The target was a putative ubiquitin from Marseilleviridae, possibly one domain of the full protein: MTKYYGTMQLFVKRFTERKVVTHTIDVDGDATVELLKHMIWQKTGILTSKQKLYCNGRCGFSNDAIIRNAFIKESTIFLS

The starting nanobody, numbered sequentially along the chain, was: QVQLVESGGGLVQSGDSLRLSCTASGRISRFLAVGWYRQAPGKRRELVADIYRDGDIDYADSVKGRFTISRDNTKDTVYLQMNSLKPEDTAVYYCNAISEELFQSYWGKGTQVTVSS

Here is the predicted structure of the unmutated complex.
């Protein structure tokens, strides 16, 4: 029986010319980083191929990585 | 290891004020951002206010004009002055700090704020 991890809340901060903007994203813990990047695109307009994500000293997250393995609930992700 | 300790929460009536404090175990001036988030029962955690190392400040729309974030680097403390409190402000308030070097995120354990009508 496969365990469902549930929805994870993540905070995405991006720097704009004038200020930092924080976006809240709810994503399935069993989803991939690719889906997360699509959701970020929906909120920001930044193409998934141009998104560089930084979180808790890590970067270079693979698009096929699973959200619950890559991030902790309520983590802050910086988008550059 | 960074530890963040929130204080100042409590039970108050609508229209009252409270001041929350978040004290860091290290130098608060070295963080890229320090801020306050809140989470009401059954709801998502939401940003309330951030103060950045360069002094930029961001507020959630729901608190603009009522809440003020400030920083005292000599006490390694960030404050949230909450005026004109409403029942809708009832939540656990969490301090969050983000290091610049590694974008590491640190959370406090939270302090309860309850606003009765």
């Amino acid at each position: 029986m496969t365990k469902y991890y549930g929805t994870m809340q993540l905070f995405v901060k991006r720097f704009t010319e004038r200020k930092v903007v924080t976006h809240t994203i709810d994503v399935d813990g069993d989803a991939t980083v690719e889906l997360l990047k699509h959701m970020i695109w929906q909120k920001t307009g930044i193409l998934t191929s141009k998104q560089k994500l930084y979180c808790n000293g890590r970067c270079g997250f693979s698009n096929d990585a699973i959200i619950r393995n890559a991030f902790i609930k309520e983590s802050t992700i910086f988008l550059s | 290891q960074v530890q963040l300790v929130e204080s100042g929460g409590g039970l108050v009536q609508s229209g009252d004020s409270l001041r929350l404090s978040c004290t860091a175990s290290g130098r608060i001036s070295r963080f890229l951002a320090v801020g306050w988030y809140r989470q009401a029962p059954g709801k998502r955690r939401e940003l309330v206010a951030d103060i950045y190392r360069d002094g930029d400040i961001d507020y959630a729309d729901s608190v603009k004009g009522r809440f003020t974030i400030s920083r005292d680097n000599t006490k390694d403390t960030v404050y949230l002055q909450m005026n004109s409190l409403k029942p809708e402000d009832t939540a656990v308030y969490y301090c969050n700090a983000i290091s610049e070097e590694l974008f590491q995120s640190y959370w406090g354990k939270g302090t309860q704020v309850t606003v009765s009508s």

All structures and binding changes here came from computer prediction, and none was measured in the lab.

The first step, Y52D in the binder's CDR2, made the modelled interaction weaker. Tyr52 had hydrogen-bonded to the target's Lys13 and rested against Val20, both on strands. Aspartate might look like a natural partner for lysine, but it is much shorter than tyrosine and has no ring to cover a valine. The model could not place this variant reliably, so that explanation is only an inference. The starting design remained the baseline.

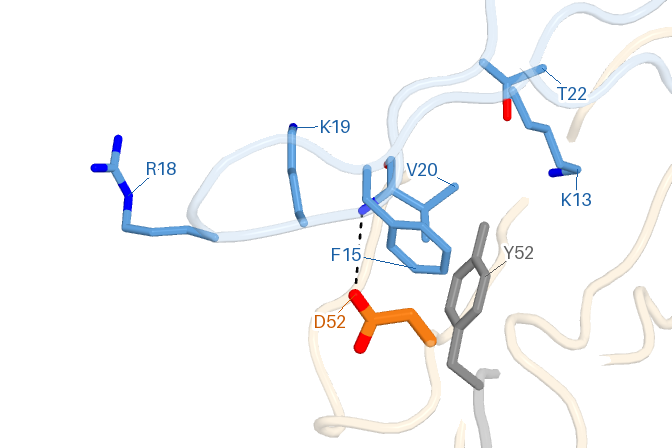
Y52D near the target's Lys13 and Val20, with the old side chain in gray, the new one in orange and target residues in blue. Throughout, dashed lines are the polar contacts of just the one model drawn; the description keeps to bonds found in a majority of the models.

L32N+I98T+L102S scored about level with the baseline and was not kept. In CDR1, Asn32 touched the target's Phe15, where leucine had made no consistent contact. In CDR3, Thr98 lay against the target's Phe15 and Phe78 instead of Thr76 and Phe78, while Ser102 gave up the leucine's packing and backbone hydrogen bond with Gly57. The binder also shifted, and its Asn96 replaced Asp50 and Tyr52 as the partner of the target's Lys13. Gains and losses may simply have cancelled.

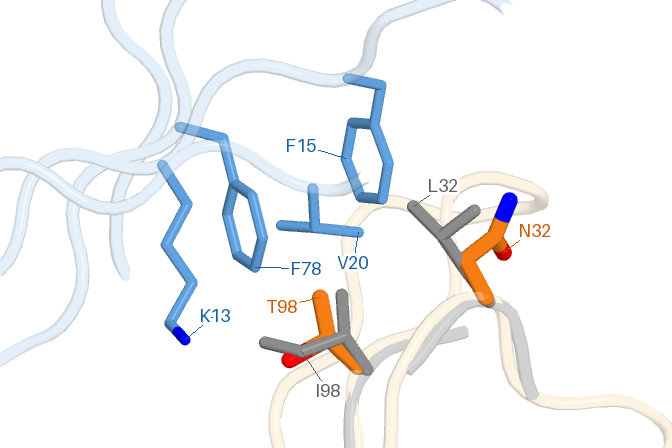
I98T and L32N near the target's Lys13, Phe15, Val20 and Phe78, with the old binder laid onto the new pose.

Y52F+L102G+F103V was less likely to bind, by the model, and was dropped. Phe52 lacked the hydroxyl that had reached the target's Lys13, Gly102 had no side chain to set against Gly57, and Val103 removed a ring that had packed on Tyr54 and Phe78. Any of these could have mattered, and no trustworthy pose emerged to tell them apart.

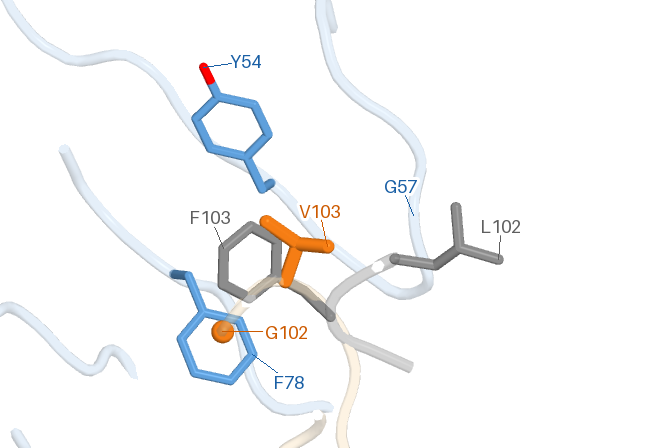
F103V and L102G beside the target's Tyr54, Gly57 and Phe78.

With Q104T in CDR3, predicted binding was essentially unchanged, and the baseline stood. Gln104 had leaned on Asn56 in a target loop, whereas the shorter threonine only grazed Asn56 and Gly57. The glutamine's contact was apparently worth little.

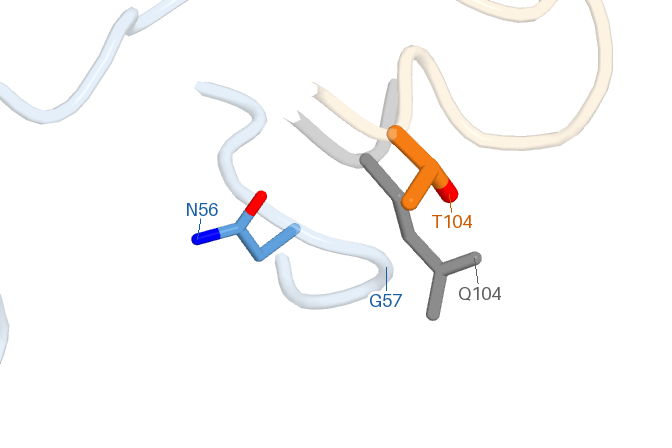
Q104T next to the target's Asn56 and Gly57.

S105P, one position along, was expected to reduce affinity and was set aside. The backbone of Ser105 had hydrogen-bonded to the target's Asn56. Proline has no amide hydrogen and restricts the shape of the chain, either of which could have spoiled that bond, though the variant's placement was too uncertain to confirm it.

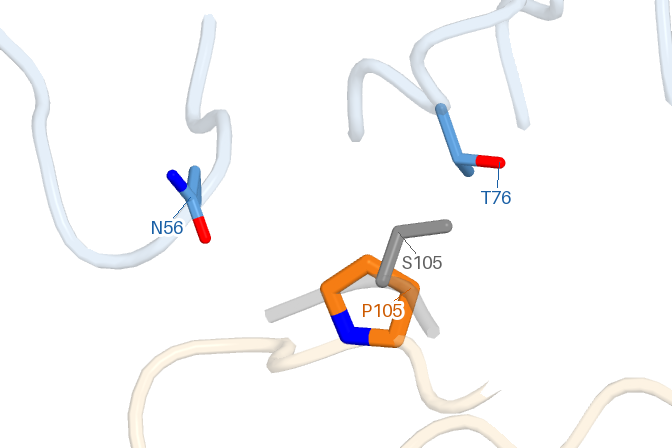
S105P near the target's Asn56 and Thr76.

E100R+Q104A+S105E, all in CDR3, made the modelled interaction stronger and became the baseline. Binder position 100 had no lasting target contact before or after, and Ala104 merely brushed the target's Asn56. Glu105 kept the backbone bond to Asn56, added packing on Ser75 and Thr76, and hydrogen-bonded to both the backbone and side chain of Thr76. A long carboxylate reaching these polar groups was the most visible gain, although the edit was not tested alone.

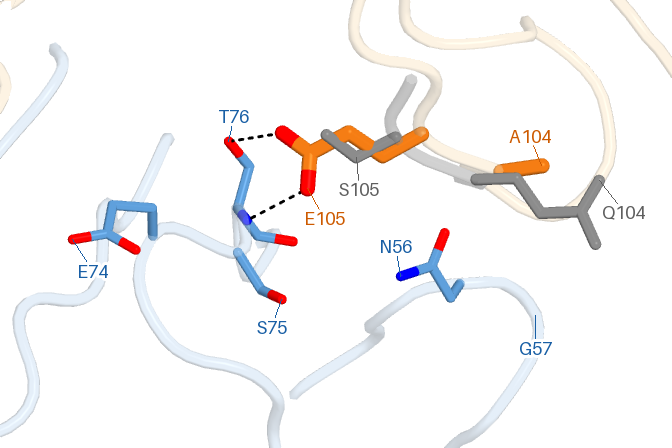
S105E and Q104A with the target's Asn56, Ser75 and Thr76.

I98D scored far below that new baseline and was discarded. Ile98 had sat against the target's Lys13, Thr76 and Phe78. Asp98 formed a salt bridge with Lys13 and touched Val20, but left Thr76 and Phe78. The binder moved too, losing its Asp50 salt bridge to Lys13 and its Leu32 contact with Phe78. The new charge pair largely replaced an existing one, and probably could not pay for the lost nonpolar packing.

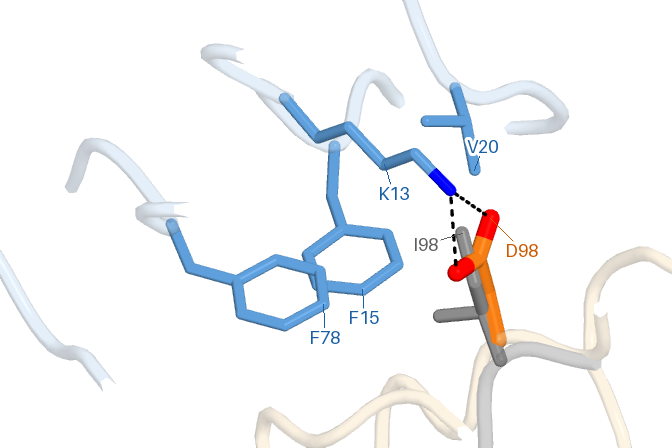
I98D among the target's Lys13, Phe15, Val20 and Phe78, with the old binder laid onto the new pose.

A104M was expected to enhance affinity and was carried forward. Where alanine had hardly reached the target's Asn56, methionine packed against it. A long, flexible, nonpolar side chain can settle over a loop without needing a hydrogen-bond partner. That may be its advantage, since glutamine had also touched Asn56 yet done no better than threonine.

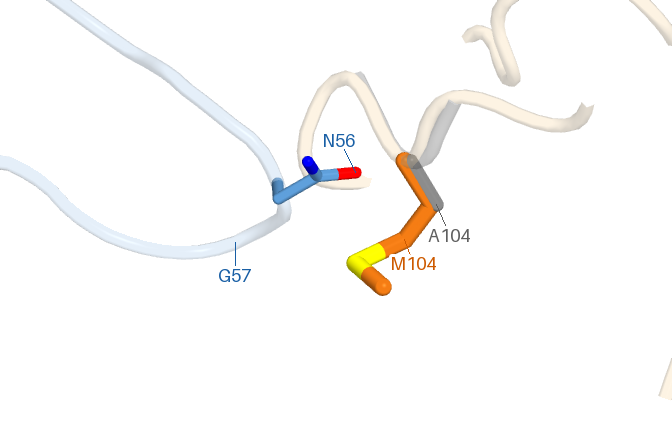
A104M beside the target's Asn56 and Gly57.

Predicted binding was much weaker with Y52L+D56S+I98E, so the baseline stayed. Leu52 could not reproduce the tyrosine's hydrogen bond to the target's Lys13, and Ser56 removed a CDR2 charge at the fringe of Arg18, Lys19 and Val20. Glu98 again put an acid where isoleucine had packed on Lys13 and Thr76. The model found no dependable arrangement, but the earlier single edits made binder positions 52 and 98 the likelier causes.

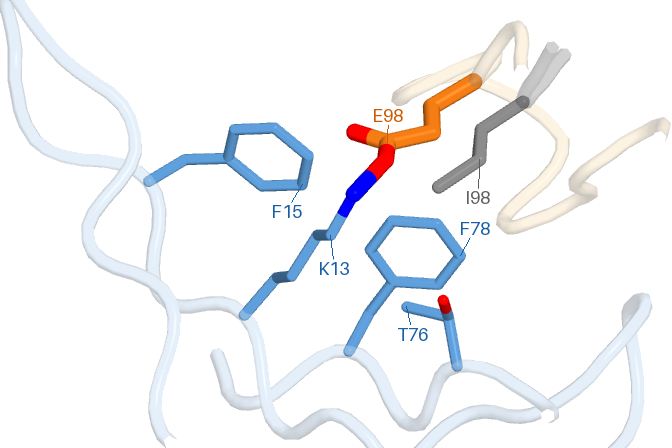
I98E near the target's Lys13, Phe15, Thr76 and Phe78.

Y52E+I98N+E105L was far less likely to bind, by the model, and was also dropped. It took away the ring lying on the target's Val20, made the side chain against Lys13 and Thr76 polar, and replaced the carboxylate bonded to Thr76 with a hydrocarbon. With an uncertain pose, the loss could not be divided among the edits.

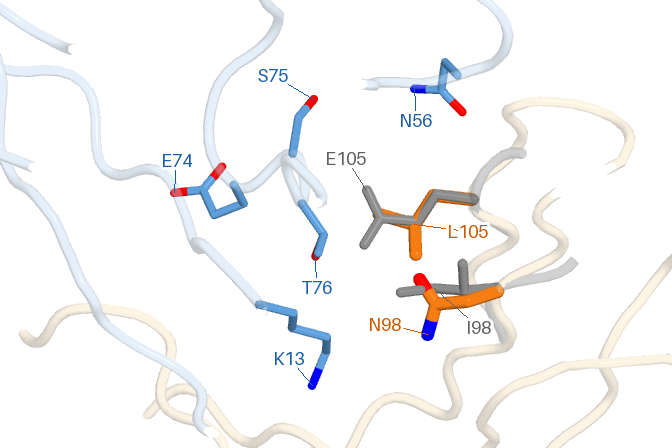
E105L and I98N near the target's Lys13, Asn56, Ser75 and Thr76, with the variant laid onto the earlier design's pose.

D56H left the modelled interaction about as it was and was not adopted. The binder's Asp56 had only skimmed the target's Arg18, Lys19 and Val20. Histidine packed on Lys19, and the binder's Leu32 picked up Phe15. The extra contact brought no clear benefit, perhaps because this spot lay at the rim of the interface.

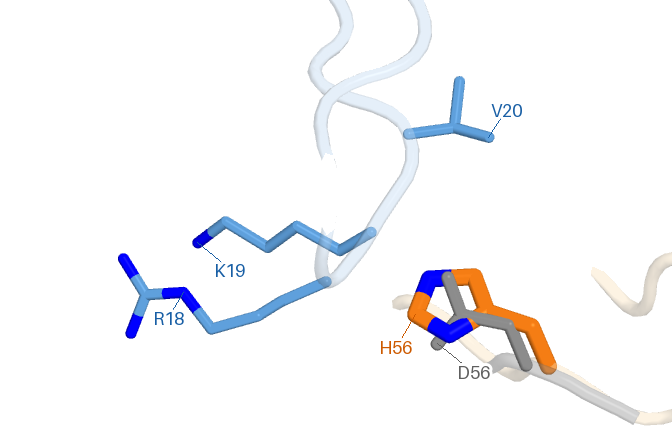
D56H by the target's Arg18, Lys19 and Val20.

Y52F+M104H+E105T made the modelled interaction much weaker and was rejected. Phe52 still covered the target's Val20 but lost the hydrogen bond to Lys13, which the binder's framework Tyr37 took up. His104 packed on Asn56 and Gly57. Thr105 kept the backbone bond to Asn56 and added a side-chain bond there, but no longer engaged Ser75 or Thr76. Losing that reach was a plausible cause, though the other edits may have contributed.

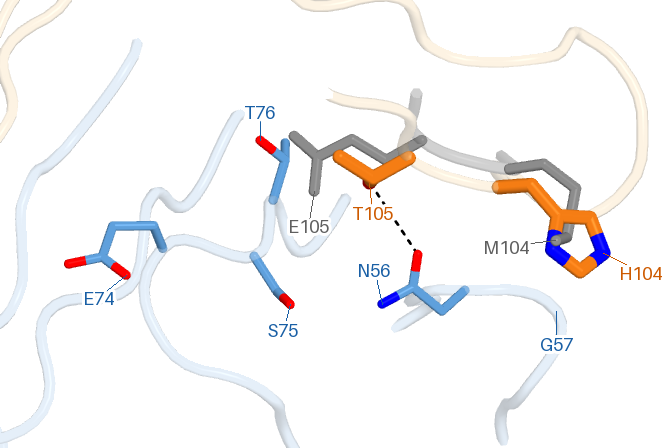
E105T and M104H with the target's Asn56, Gly57, Ser75 and Thr76.

I98Q was expected to reduce affinity sharply, and isoleucine was retained. Gln98 stayed against the target's Lys13 but lost Thr76, and the binder slid, taking its Leu32 off Phe78 and breaking its Asp50 salt bridge to Lys13. Since glutamine is neutral, charge alone could not explain this position. It seemed to want a compact, branched, largely nonpolar shape, which would also fit threonine having been tolerated in combination.

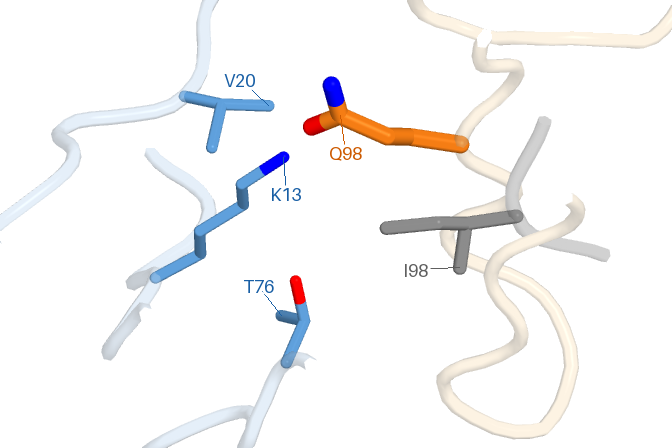
I98Q near the target's Lys13, Val20 and Thr76.

D56E scored about the same as the baseline, which was kept. The longer acid packed on the target's Lys19 and hydrogen-bonded to the backbone of Val20, where aspartate had made only glancing contact. As with histidine, more contacts at this edge did not translate into stronger predicted binding.

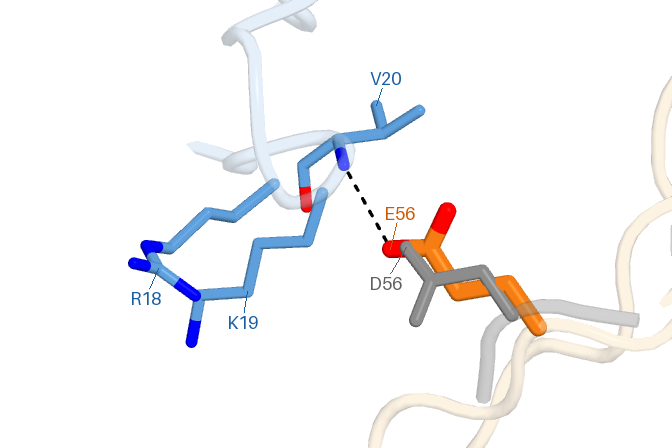
D56E by the target's Arg18, Lys19 and Val20.

Predicted binding was weaker with F103R, and it was not kept. Arginine still lay on the target's Tyr54 and Phe78, as Phe103 had, but the backbone-to-backbone hydrogen bond with Asn56 disappeared and the binder shifted. A rigid ring probably fitted this aromatic patch better and held CDR3 in register with the target loop.

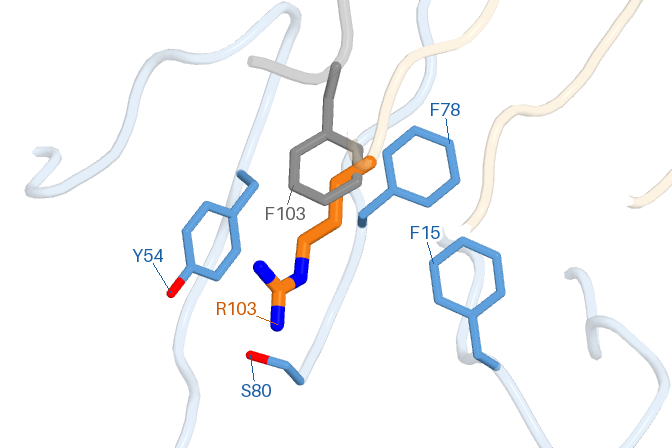
F103R against the target's Phe15, Tyr54, Phe78 and Ser80.

L32F in CDR1 scored above the baseline and replaced it. Leu32 had touched the target's Phe78, whereas Phe32 packed on Phe15, Arg18 and Lys19. A broad ring suits both an aromatic neighbour and the hydrocarbon stems of basic residues, which may explain the gain.

Other contacts rearranged as well. The binder's Tyr37 took over the target's Lys13 from Asp50 and Tyr52, Gln39 hydrogen-bonded to Glu74, Arg44 met Thr24, and Leu47 left Thr22. Several of these changes had also appeared in lower-scoring variants, so they were unlikely to have decided those outcomes alone.

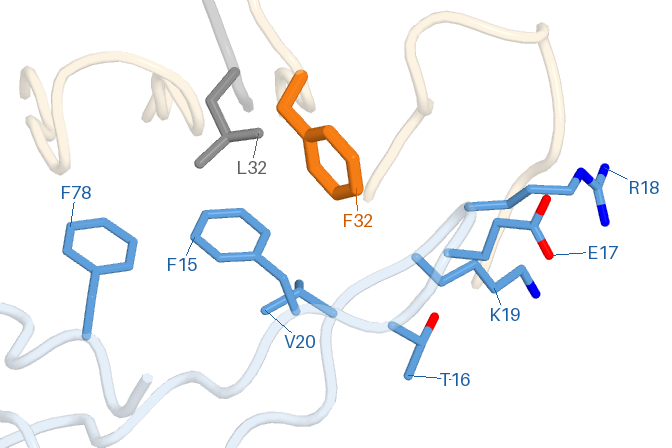
L32F with the target's Phe15, Arg18, Lys19 and Phe78.

F32M+F103P+E105D was less likely to bind than that baseline, by the model, and was not adopted. Met32 kept the phenylalanine's contacts and added the target's Val20. Pro103 still packed on Phe15, Tyr54 and Phe78 but lost the backbone bonds to Asn56 and Gly57. The shorter Asp105 held the Thr76 side chain while losing its backbone, along with Ser75 and Asn56. The missing backbone bonds were the likeliest cost, though no edit was isolated.

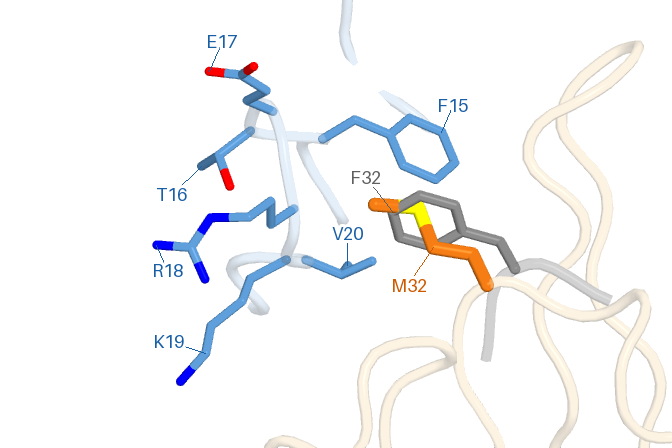
F32M near the target's Phe15, Arg18, Lys19 and Val20.

The best design overall carried L32F+E100R+Q104M+S105E. It had a confidently modelled interface and scored far above the starting nanobody: QVQLVESGGGLVQSGDSLRLSCTASGRISRFFAVGWYRQAPGKRRELVADIYRDGDIDYADSVKGRFTISRDNTKDTVYLQMNSLKPEDTAVYYCNAISRELFMEYWGKGTQVTVSS

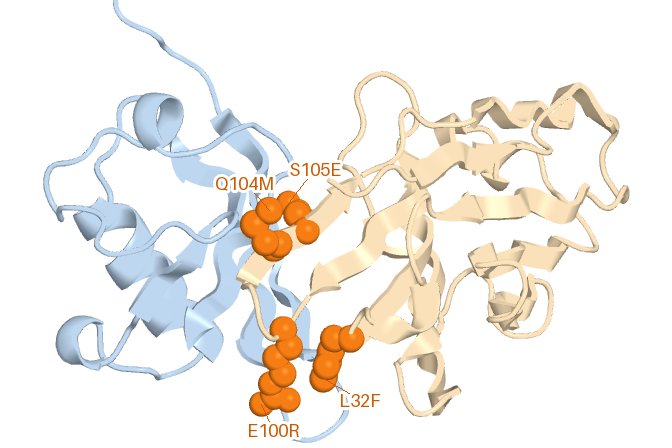
The final complex, with the target in pale blue, the binder in pale orange and the side chains that differ from the start as orange spheres.

For this target, the predictions favored nonpolar cover over the patch formed by Phe15, Tyr54 and Phe78, supplied by the binder's Phe32, Ile98 and Phe103. Beside it, they favored a CDR3 backbone bonded to the target's Asn56 and Gly57, with methionine at 104 and a glutamate at 105 long enough to reach Ser75 and Thr76. Tyrosine was preferred at binder position 52, where it ended up on the target's Lys19 and Val20. Every variant lacking it scored lower, though only one changed it alone.

In the final model, the binder's Asp54, Asp56 and Asp58 paired with the target's Arg18 and Lys19, and Arg100 reached Phe15 and the backbone of Thr16 and Glu17. Framework residues Tyr37, Gln39, Arg44, Arg45 and Trp107 engaged the target's Gln9, Phe11, Lys13, Thr24, Asp26 and Glu74. The individual worth of these contacts was not established.

The predictions argued against acids or glutamine at binder position 98, arginine at 103, proline at 105 and, more tentatively, a shorter side chain in place of Glu105. Extra contacts at the rim, as at binder position 56, earned little.